# Designing a minibinder against an RNA polymerase sigma-70 factor

The target was the DNA-directed RNA polymerase sigma-70 factor from Actinomycetes, possibly a single domain of it.

Target sequence: MREARFRALYADTYDDVLRFAQRRVDHSHAEDVVADAFLVAWRRFAEAPHRDDDLRAWLFGVARNCLLNARRGADRRSALAVRLADADPVVDPVPDLRLDLAAAWKRLSPAEQEALALAVFEDLTSAQAARVIGISATAYRLRLLRARRALRRHLEPAALPILDLRENPS

Starting binder sequence: MKYKLSKKMEKKEKDGIVYVTLSIFDKDGKELFRIKFKIPIEEETKEVEKELEDILSDAKKLLESLLNPKKQ

Predicted starting complex, target first:
Amino acid sequence: MREARFRALYADTYDDVLRFAQRRVDHSHAEDVVADAFLVAWRRFAEAPHRDDDLRAWLFGVARNCLLNARRGADRRSALAVRLADADPVVDPVPDLRLDLAAAWKRLSPAEQEALALAVFEDLTSAQAARVIGISATAYRLRLLRARRALRRHLEPAALPILDLRENPS
Amino acid sequence: MKYKLSKKMEKKEKDGIVYVTLSIFDKDGKELFRIKFKIPIEEETKEVEKELEDILSDAKKLLESLLNPKKQ
């Protein structure tokens, strides 16, 4: 039963964990991070949550620790920068640069990128994301709010009317 | 989500170059996001296509998050 549950977790989350790593480290190292994360998860599976939603979030916490350990001098309070697009892709970007969102994303701090990524790309609740980072849920929600405001501010020169977030604080 | 956006990947080949356009539209068909790539046809692999689709998917999710802020 434990082995079958772990194999199901692996099958259900492999792509999610790979994308999580690929956004945070060079693609050449991402597979090593994934392998390390699942090895650690197997070794610690007795400590894993029983609920599948909590299990997936727990696995992202394991993967984040693997990423931090791979970085020289980083500690767990360090924020991990998150890429929206590969900085050095195989493809050539078109000179007609409508990269408003990608450019705006790159202007975010690592902490802002991480907060948004956990909520939006990994689809975690604030409680789950806060556990992944190691801060309170209240602190995470404040970070997330500030990150959204910063991203909106960086997009305003692009004149995206549907993204006008200058509404009253309501 | 109250505001569900549409994403689109279009490919056109001209003279050995594949032009890939990634687009996101609102419910009224207004284009919110566009990025183009030029890829030599010999370099247009399944891995490149997956990377482009991942970029498009992440961009869509991010824009939808801005349009549908969660209440705290």

Nothing was measured at the bench: all structures and effects on binding are computed predictions.

## The helix and the third strand

Step 1 made two swaps in the starting binder, the initial reference: lysine 36 to isoleucine and serine 65 to phenylalanine. Lys36, on the third strand, had rested against target Val94, while Ser65, on the helix, had touched target Val120 and hydrogen-bonded to Arg148. The calculation strongly favored the pair, and this design became the reference.

The binder shifted, and Ile36 added a backbone hydrogen bond to target Val94. Phe65 lay against target Leu116, Val120, Leu144 and Arg148. Its ring probably covered a greasy patch that serine was too small to fill, though neither swap could be credited alone.

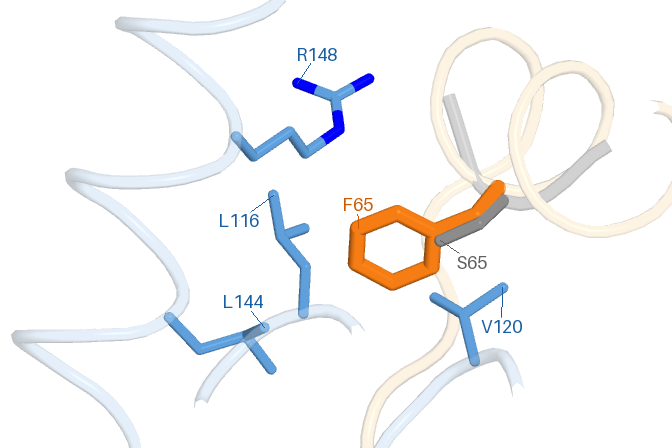
Binder serine 65 to phenylalanine beside target Leu116, Val120, Leu144 and Arg148, with the old side chain gray, the new one orange and target residues blue. The close-ups each come from a single predicted structure, whose polar contacts are dashed; only those that persist from model to model count as bonds in the text.

Step 2 changed aspartate 54 to valine and aspartate 58 to glutamate on the helix. Both aspartates had formed salt bridges with target Arg19, and Asp58 had also paired with Arg23 and touched Phe121. This combination was disfavored and was dropped. In a shifted pose, Val54 still touched Arg19 and Glu58 kept Arg23 and Phe121, but neither made a salt bridge to Arg19. Leaving that positive charge without these partners was the likely cost.

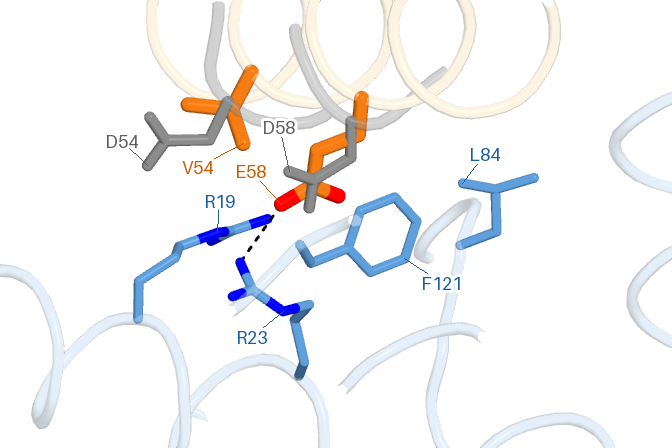
Binder aspartate 54 to valine and aspartate 58 to glutamate, with target Arg19, Arg23 and Phe121.

## The start of the third strand

Step 3 swapped leucine 32 to methionine, at a position that had only grazed target Arg98 and Leu99. The calculation was indifferent, so the reference stood. The pose moved, and Met32 made a backbone hydrogen bond with target Leu99 and touched Leu163. These added contacts brought no evident benefit.

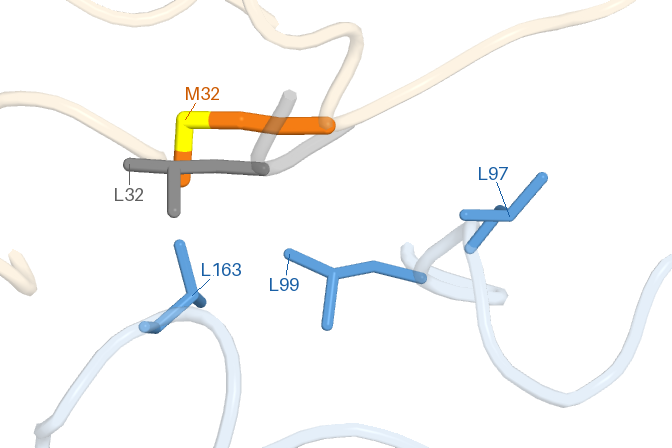
Binder leucine 32 to methionine, with target Leu97, Leu99 and Leu163.

In step 4, phenylalanine 33 to threonine replaced a ring that had leaned on target Leu101. The swap was favored, and the new reference carried Thr33 along with Ile36 and Phe65.

Thr33 hydrogen-bonded to the backbone of target Leu99 and nestled against that residue. As the binder resettled, its Phe37 reached target Ala85. A small side chain with a hydroxyl probably let the strand sit closer to the target's loop, where exposed backbone offered polar partners.

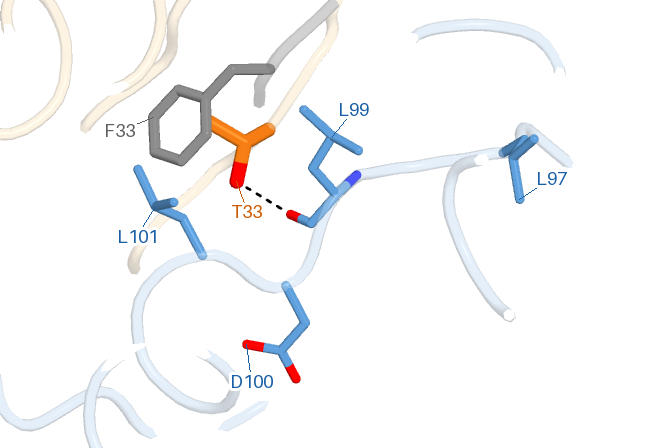
Binder phenylalanine 33 to threonine, with target Leu99, Asp100 and Leu101.

## The middle of the helix and the neighboring strand

Step 5 combined isoleucine 36 to leucine with leucine 62 to isoleucine. In the reference, Ile36 now lay against target Val90, and Leu62 sat among target Leu101, Trp105, Val120, Phe121 and Leu151. The calculation disfavored the pair, and neither swap was kept. Leu36 still met Val90, but Ile62 no longer reached Leu151. Isoleucine branches nearer the backbone than leucine and may have fitted the pocket less well, although the strand swap could have contributed.

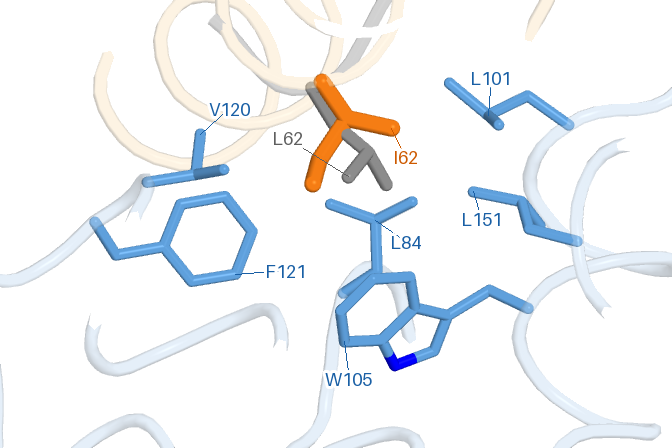
Binder leucine 62 to isoleucine, with target Leu101, Trp105, Val120, Phe121 and Leu151.

Step 6 took threonine 33 to tyrosine, replacing the residue that touched target Leu99 and bonded to its backbone. The result was disfavored, and threonine stayed. Tyr33 leaned on target Leu101, as phenylalanine had. Binder Leu32 lost the backbone bond it had in the reference with target Leu99, and binder Phe37 left target Ala85. With both aromatic residues faring worse than threonine, bulk seemed the problem, and a hydroxyl at the end of a ring was no substitute.

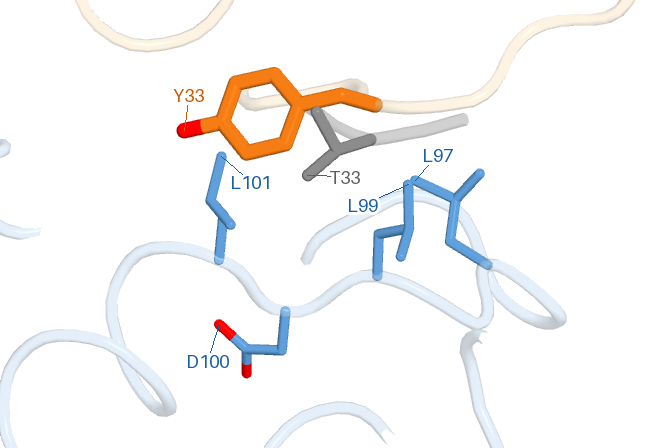
Binder threonine 33 to tyrosine, with target Leu99, Asp100 and Leu101.

## The far end of the helix

Step 7 paired phenylalanine 65 to leucine with leucine 66 to methionine. Phe65 had covered target Leu116, Val120, Leu144 and Arg148. Leu66 had touched target Leu151 and made hydrogen bonds through its backbone to Arg148 and Arg152. The calculation strongly disfavored the variant, leaving the reference in place.

Leu65 fell short of Leu116 and Leu144, while Met66 touched Leu151 and Arg152 without the backbone bonds. Farther away, binder Asp58 lost its salt bridge to target Arg19. The smaller residue at 65 plausibly left the patch underfilled, but its share of the loss was not isolated.

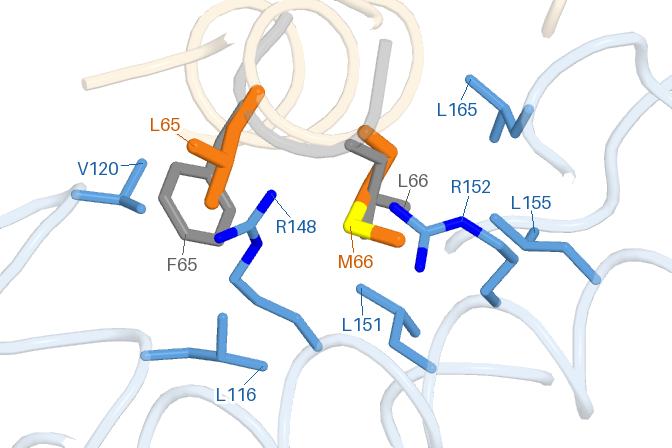
Binder phenylalanine 65 to leucine and leucine 66 to methionine, with target Leu116, Val120, Arg148, Leu151 and Arg152.

Step 8 introduced leucine 63 to arginine and leucine 66 to phenylalanine. Leu63 had rested on target Leu99 and Leu101, and Leu66 on Leu151, with backbone bonds to Arg148 and Arg152. The pair was heavily disfavored and was discarded. Arg63 only brushed the target's leucines, and Phe66 lay against Arg152, losing Leu151 and the backbone bonds. The binder's strand also lost its hydrogen bond from Leu32 to target Leu99. A charge facing nonpolar residues and an oversized ring could each have disturbed the fit.

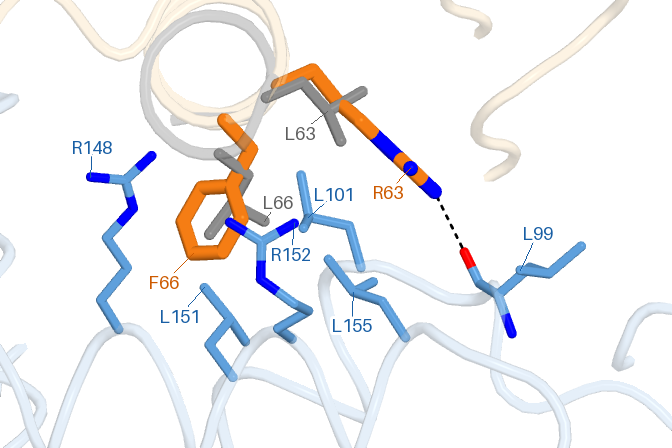
Binder leucine 63 to arginine and leucine 66 to phenylalanine, with target Leu99, Leu101, Leu151 and Arg152.

## Charged residues along the strand

Step 9 made the swaps glutamate 31 to tyrosine and arginine 34 to lysine. Glu31, in the loop before the strand, had skimmed target Asp96, Leu97 and Arg98. Arg34 had formed a salt bridge with target Asp92 while lying near the like charge of Arg98. These swaps were disfavored and were not retained. Tyr31 found no stable partner. Lys34 gained a backbone bond with target Leu99 but lost Asp92 and stayed near Arg98, so it may have kept the repulsion without the compensating attraction.

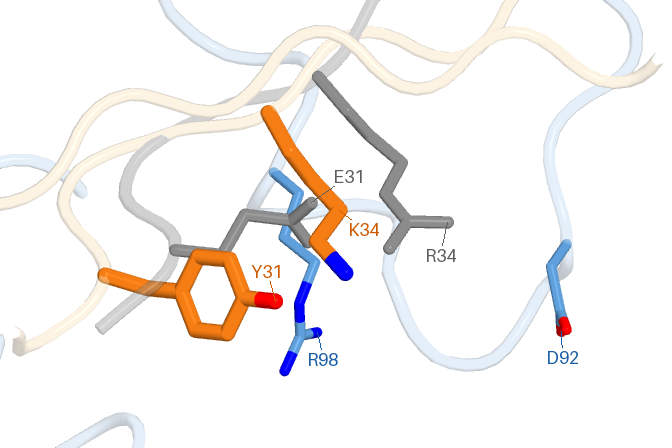
Binder glutamate 31 to tyrosine and arginine 34 to lysine, with target Asp92 and Arg98.

## The leucines of the helix and strand

Step 10 changed leucine 62 to asparagine, in the pocket lined by target Leu101, Trp105, Val120, Phe121 and Leu151. The calculation strongly disfavored it, and Leu62 remained. The variant could not be placed reliably on the target, so its contacts were unknown. Asparagine is not far from leucine in size, but burying its amide among nonpolar side chains would probably be costly.

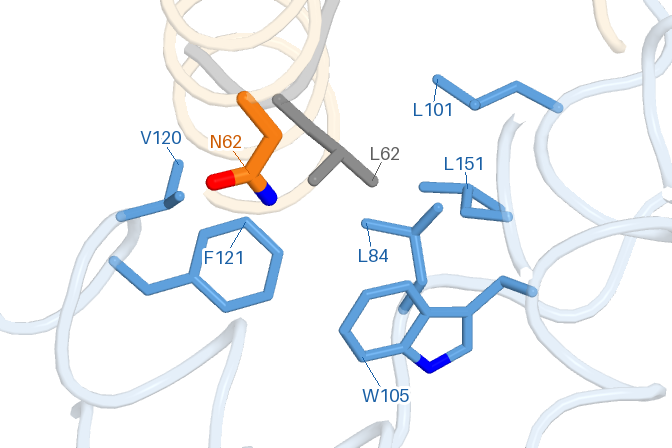
Binder leucine 62 to asparagine, laid onto the reference pose, with target Leu101, Trp105, Val120, Phe121 and Leu151.

In step 11 the swap was leucine 32 to serine, where the binder's backbone had bonded to target Leu99. Serine was disfavored and was set aside. It preserved that bond and even touched target Ile162, so the contacts did not explain the result. Since methionine had been tolerated earlier, a sizeable nonpolar residue may have helped support the strand itself.

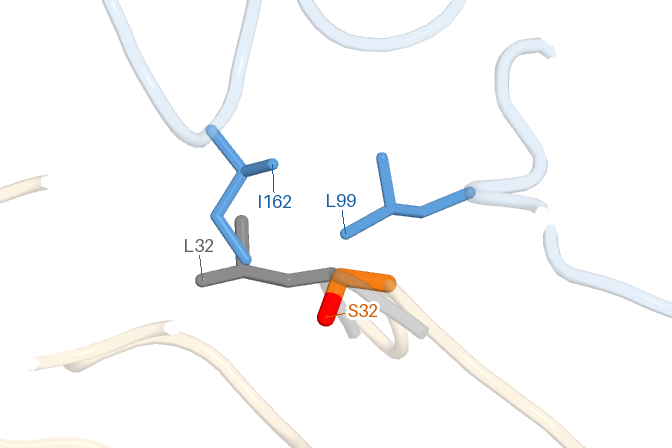
Binder leucine 32 to serine, with target Leu99 and Ile162.

Step 12 joined glutamate 51 to glutamine with leucine 66 to lysine. Glu51, on the helix, had no lasting target contact, whereas Leu66 had engaged target Arg148, Leu151 and Arg152. The calculation disfavored the pair by a wide margin, and the reference held.

The pose shifted, with Gln51 touching target His27 and bonding to the backbone of Asp88. Lys66 met target Leu155 but lost the leucine's contacts, and binder Leu32 lost its bond to target Leu99. A positive charge near the target's arginines was the likelier culprit.

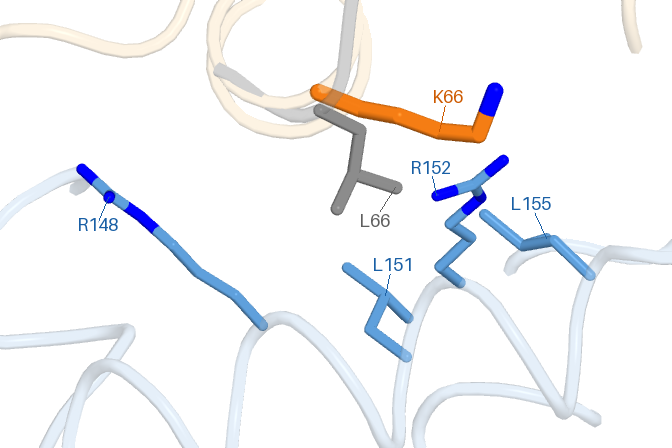
Binder leucine 66 to lysine, with target Arg148, Leu151, Arg152 and Leu155.

Step 13 swapped leucine 63 to methionine, facing target Leu99 and Leu101. The calculation showed no real preference, and leucine was kept. Met63 touched the same residues, suggesting that this spot accepted another nonpolar side chain of similar size.

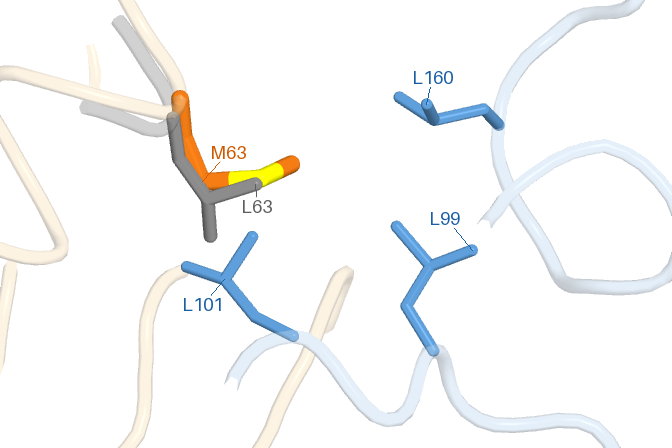
Binder leucine 63 to methionine, with target Leu99, Leu101 and Leu160.

Step 14 changed only leucine 66 to glutamine, beside target Arg148, Leu151 and Arg152. It was strongly disfavored and was not adopted. No trustworthy pose emerged. This lone swap showed that position 66 mattered in itself, probably because leucine's nonpolar fit against Leu151 positioned the backbone for its hydrogen bonds. The paired swaps to methionine, phenylalanine and lysine had all lost those bonds, consistent with a need for the right shape as well as greasiness.

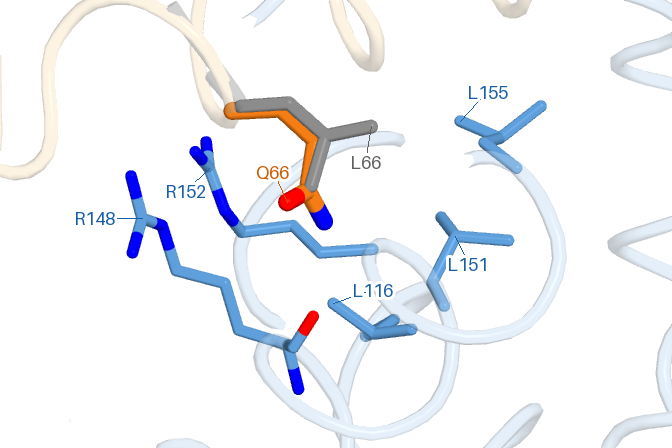
Binder leucine 66 to glutamine, laid onto the reference pose, with target Arg148, Leu151 and Arg152.

## Around the target's Ala85

Step 15 combined isoleucine 35 to phenylalanine with aspartate 58 to serine. Ile35, on the strand, had touched target Ala85, and Asp58 had paired with target Arg19 and Arg23 beside Phe121. The calculation disfavored the combination, so both original residues stayed. Phe35 met target Leu84 and Ala102 instead, while Ser58 retained only Phe121. The missing salt bridges were a likely cause, echoing step 2, although position 58 was never changed alone.

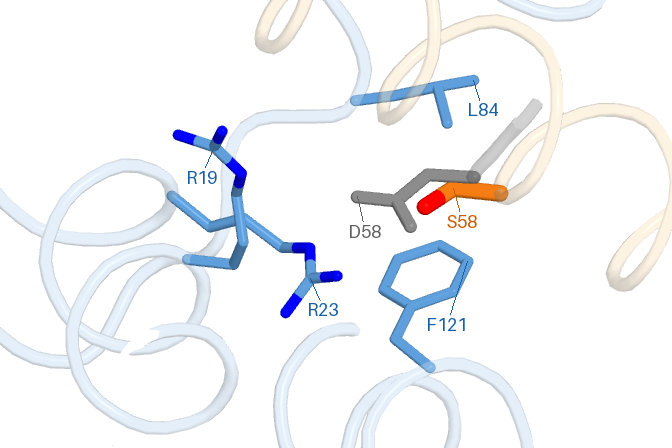
Binder aspartate 58 to serine, with target Arg19, Arg23 and Phe121.

Step 16 made the swaps phenylalanine 37 to tyrosine and glutamine 72 to serine. Phe37 had rested on target Ala85, and Gln72, at the binder's tail, had grazed target Ser126. The pair was neither favored nor disfavored, and the reference was unchanged. Tyr37 touched target Ala87 instead, and Ser72 made no stable contact. Apparently one alanine served as well as the other, and the tail contributed little.

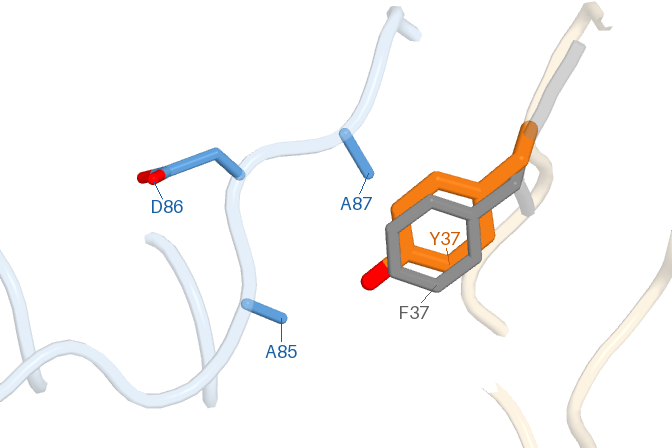
Binder phenylalanine 37 to tyrosine, with target Ala85, Asp86 and Ala87.

## What the target asks of a binder

The best design was the reference from step 4, carrying Thr33, Ile36 and Phe65. The calculation strongly favored it over the start and modelled its interface with confidence.

Final binder sequence: MKYKLSKKMEKKEKDGIVYVTLSIFDKDGKELTRIIFKIPIEEETKEVEKELEDILSDAKKLLEFLLNPKKQ

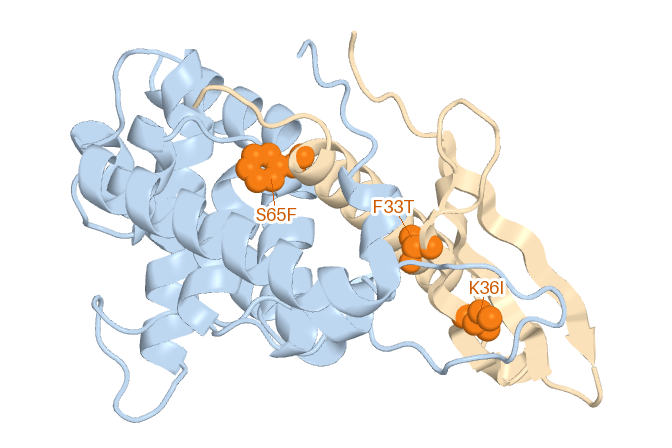
The whole final complex, with the target pale blue, the binder pale orange and the side chains that differ from the start as orange spheres.

The predictions favored a binder helix with a closely fitted nonpolar face: Leu62 in the pocket around target Trp105, leucine or methionine at 63 against target Leu99 and Leu101, and Leu66 against target Leu151. Leucines 62 and 66 had the clearest support, since a single polar swap at either was strongly disfavored. Paired swaps also pointed to a large ring at 65, reaching target Leu116 and Leu144, and to aspartates at 54 and 58, facing target Arg19 and Arg23.

Along the binder's strand, the predictions favored a small hydrogen-bonding threonine at 33 beside target Leu99 and a sizeable nonpolar residue at 32. Less certainly, they supported Arg34 near target Asp92 and isoleucines at 35 and 36. They argued against aromatic bulk at 33, polar or positive side chains on the helix's nonpolar face, and giving up the salt bridges to the target's arginines.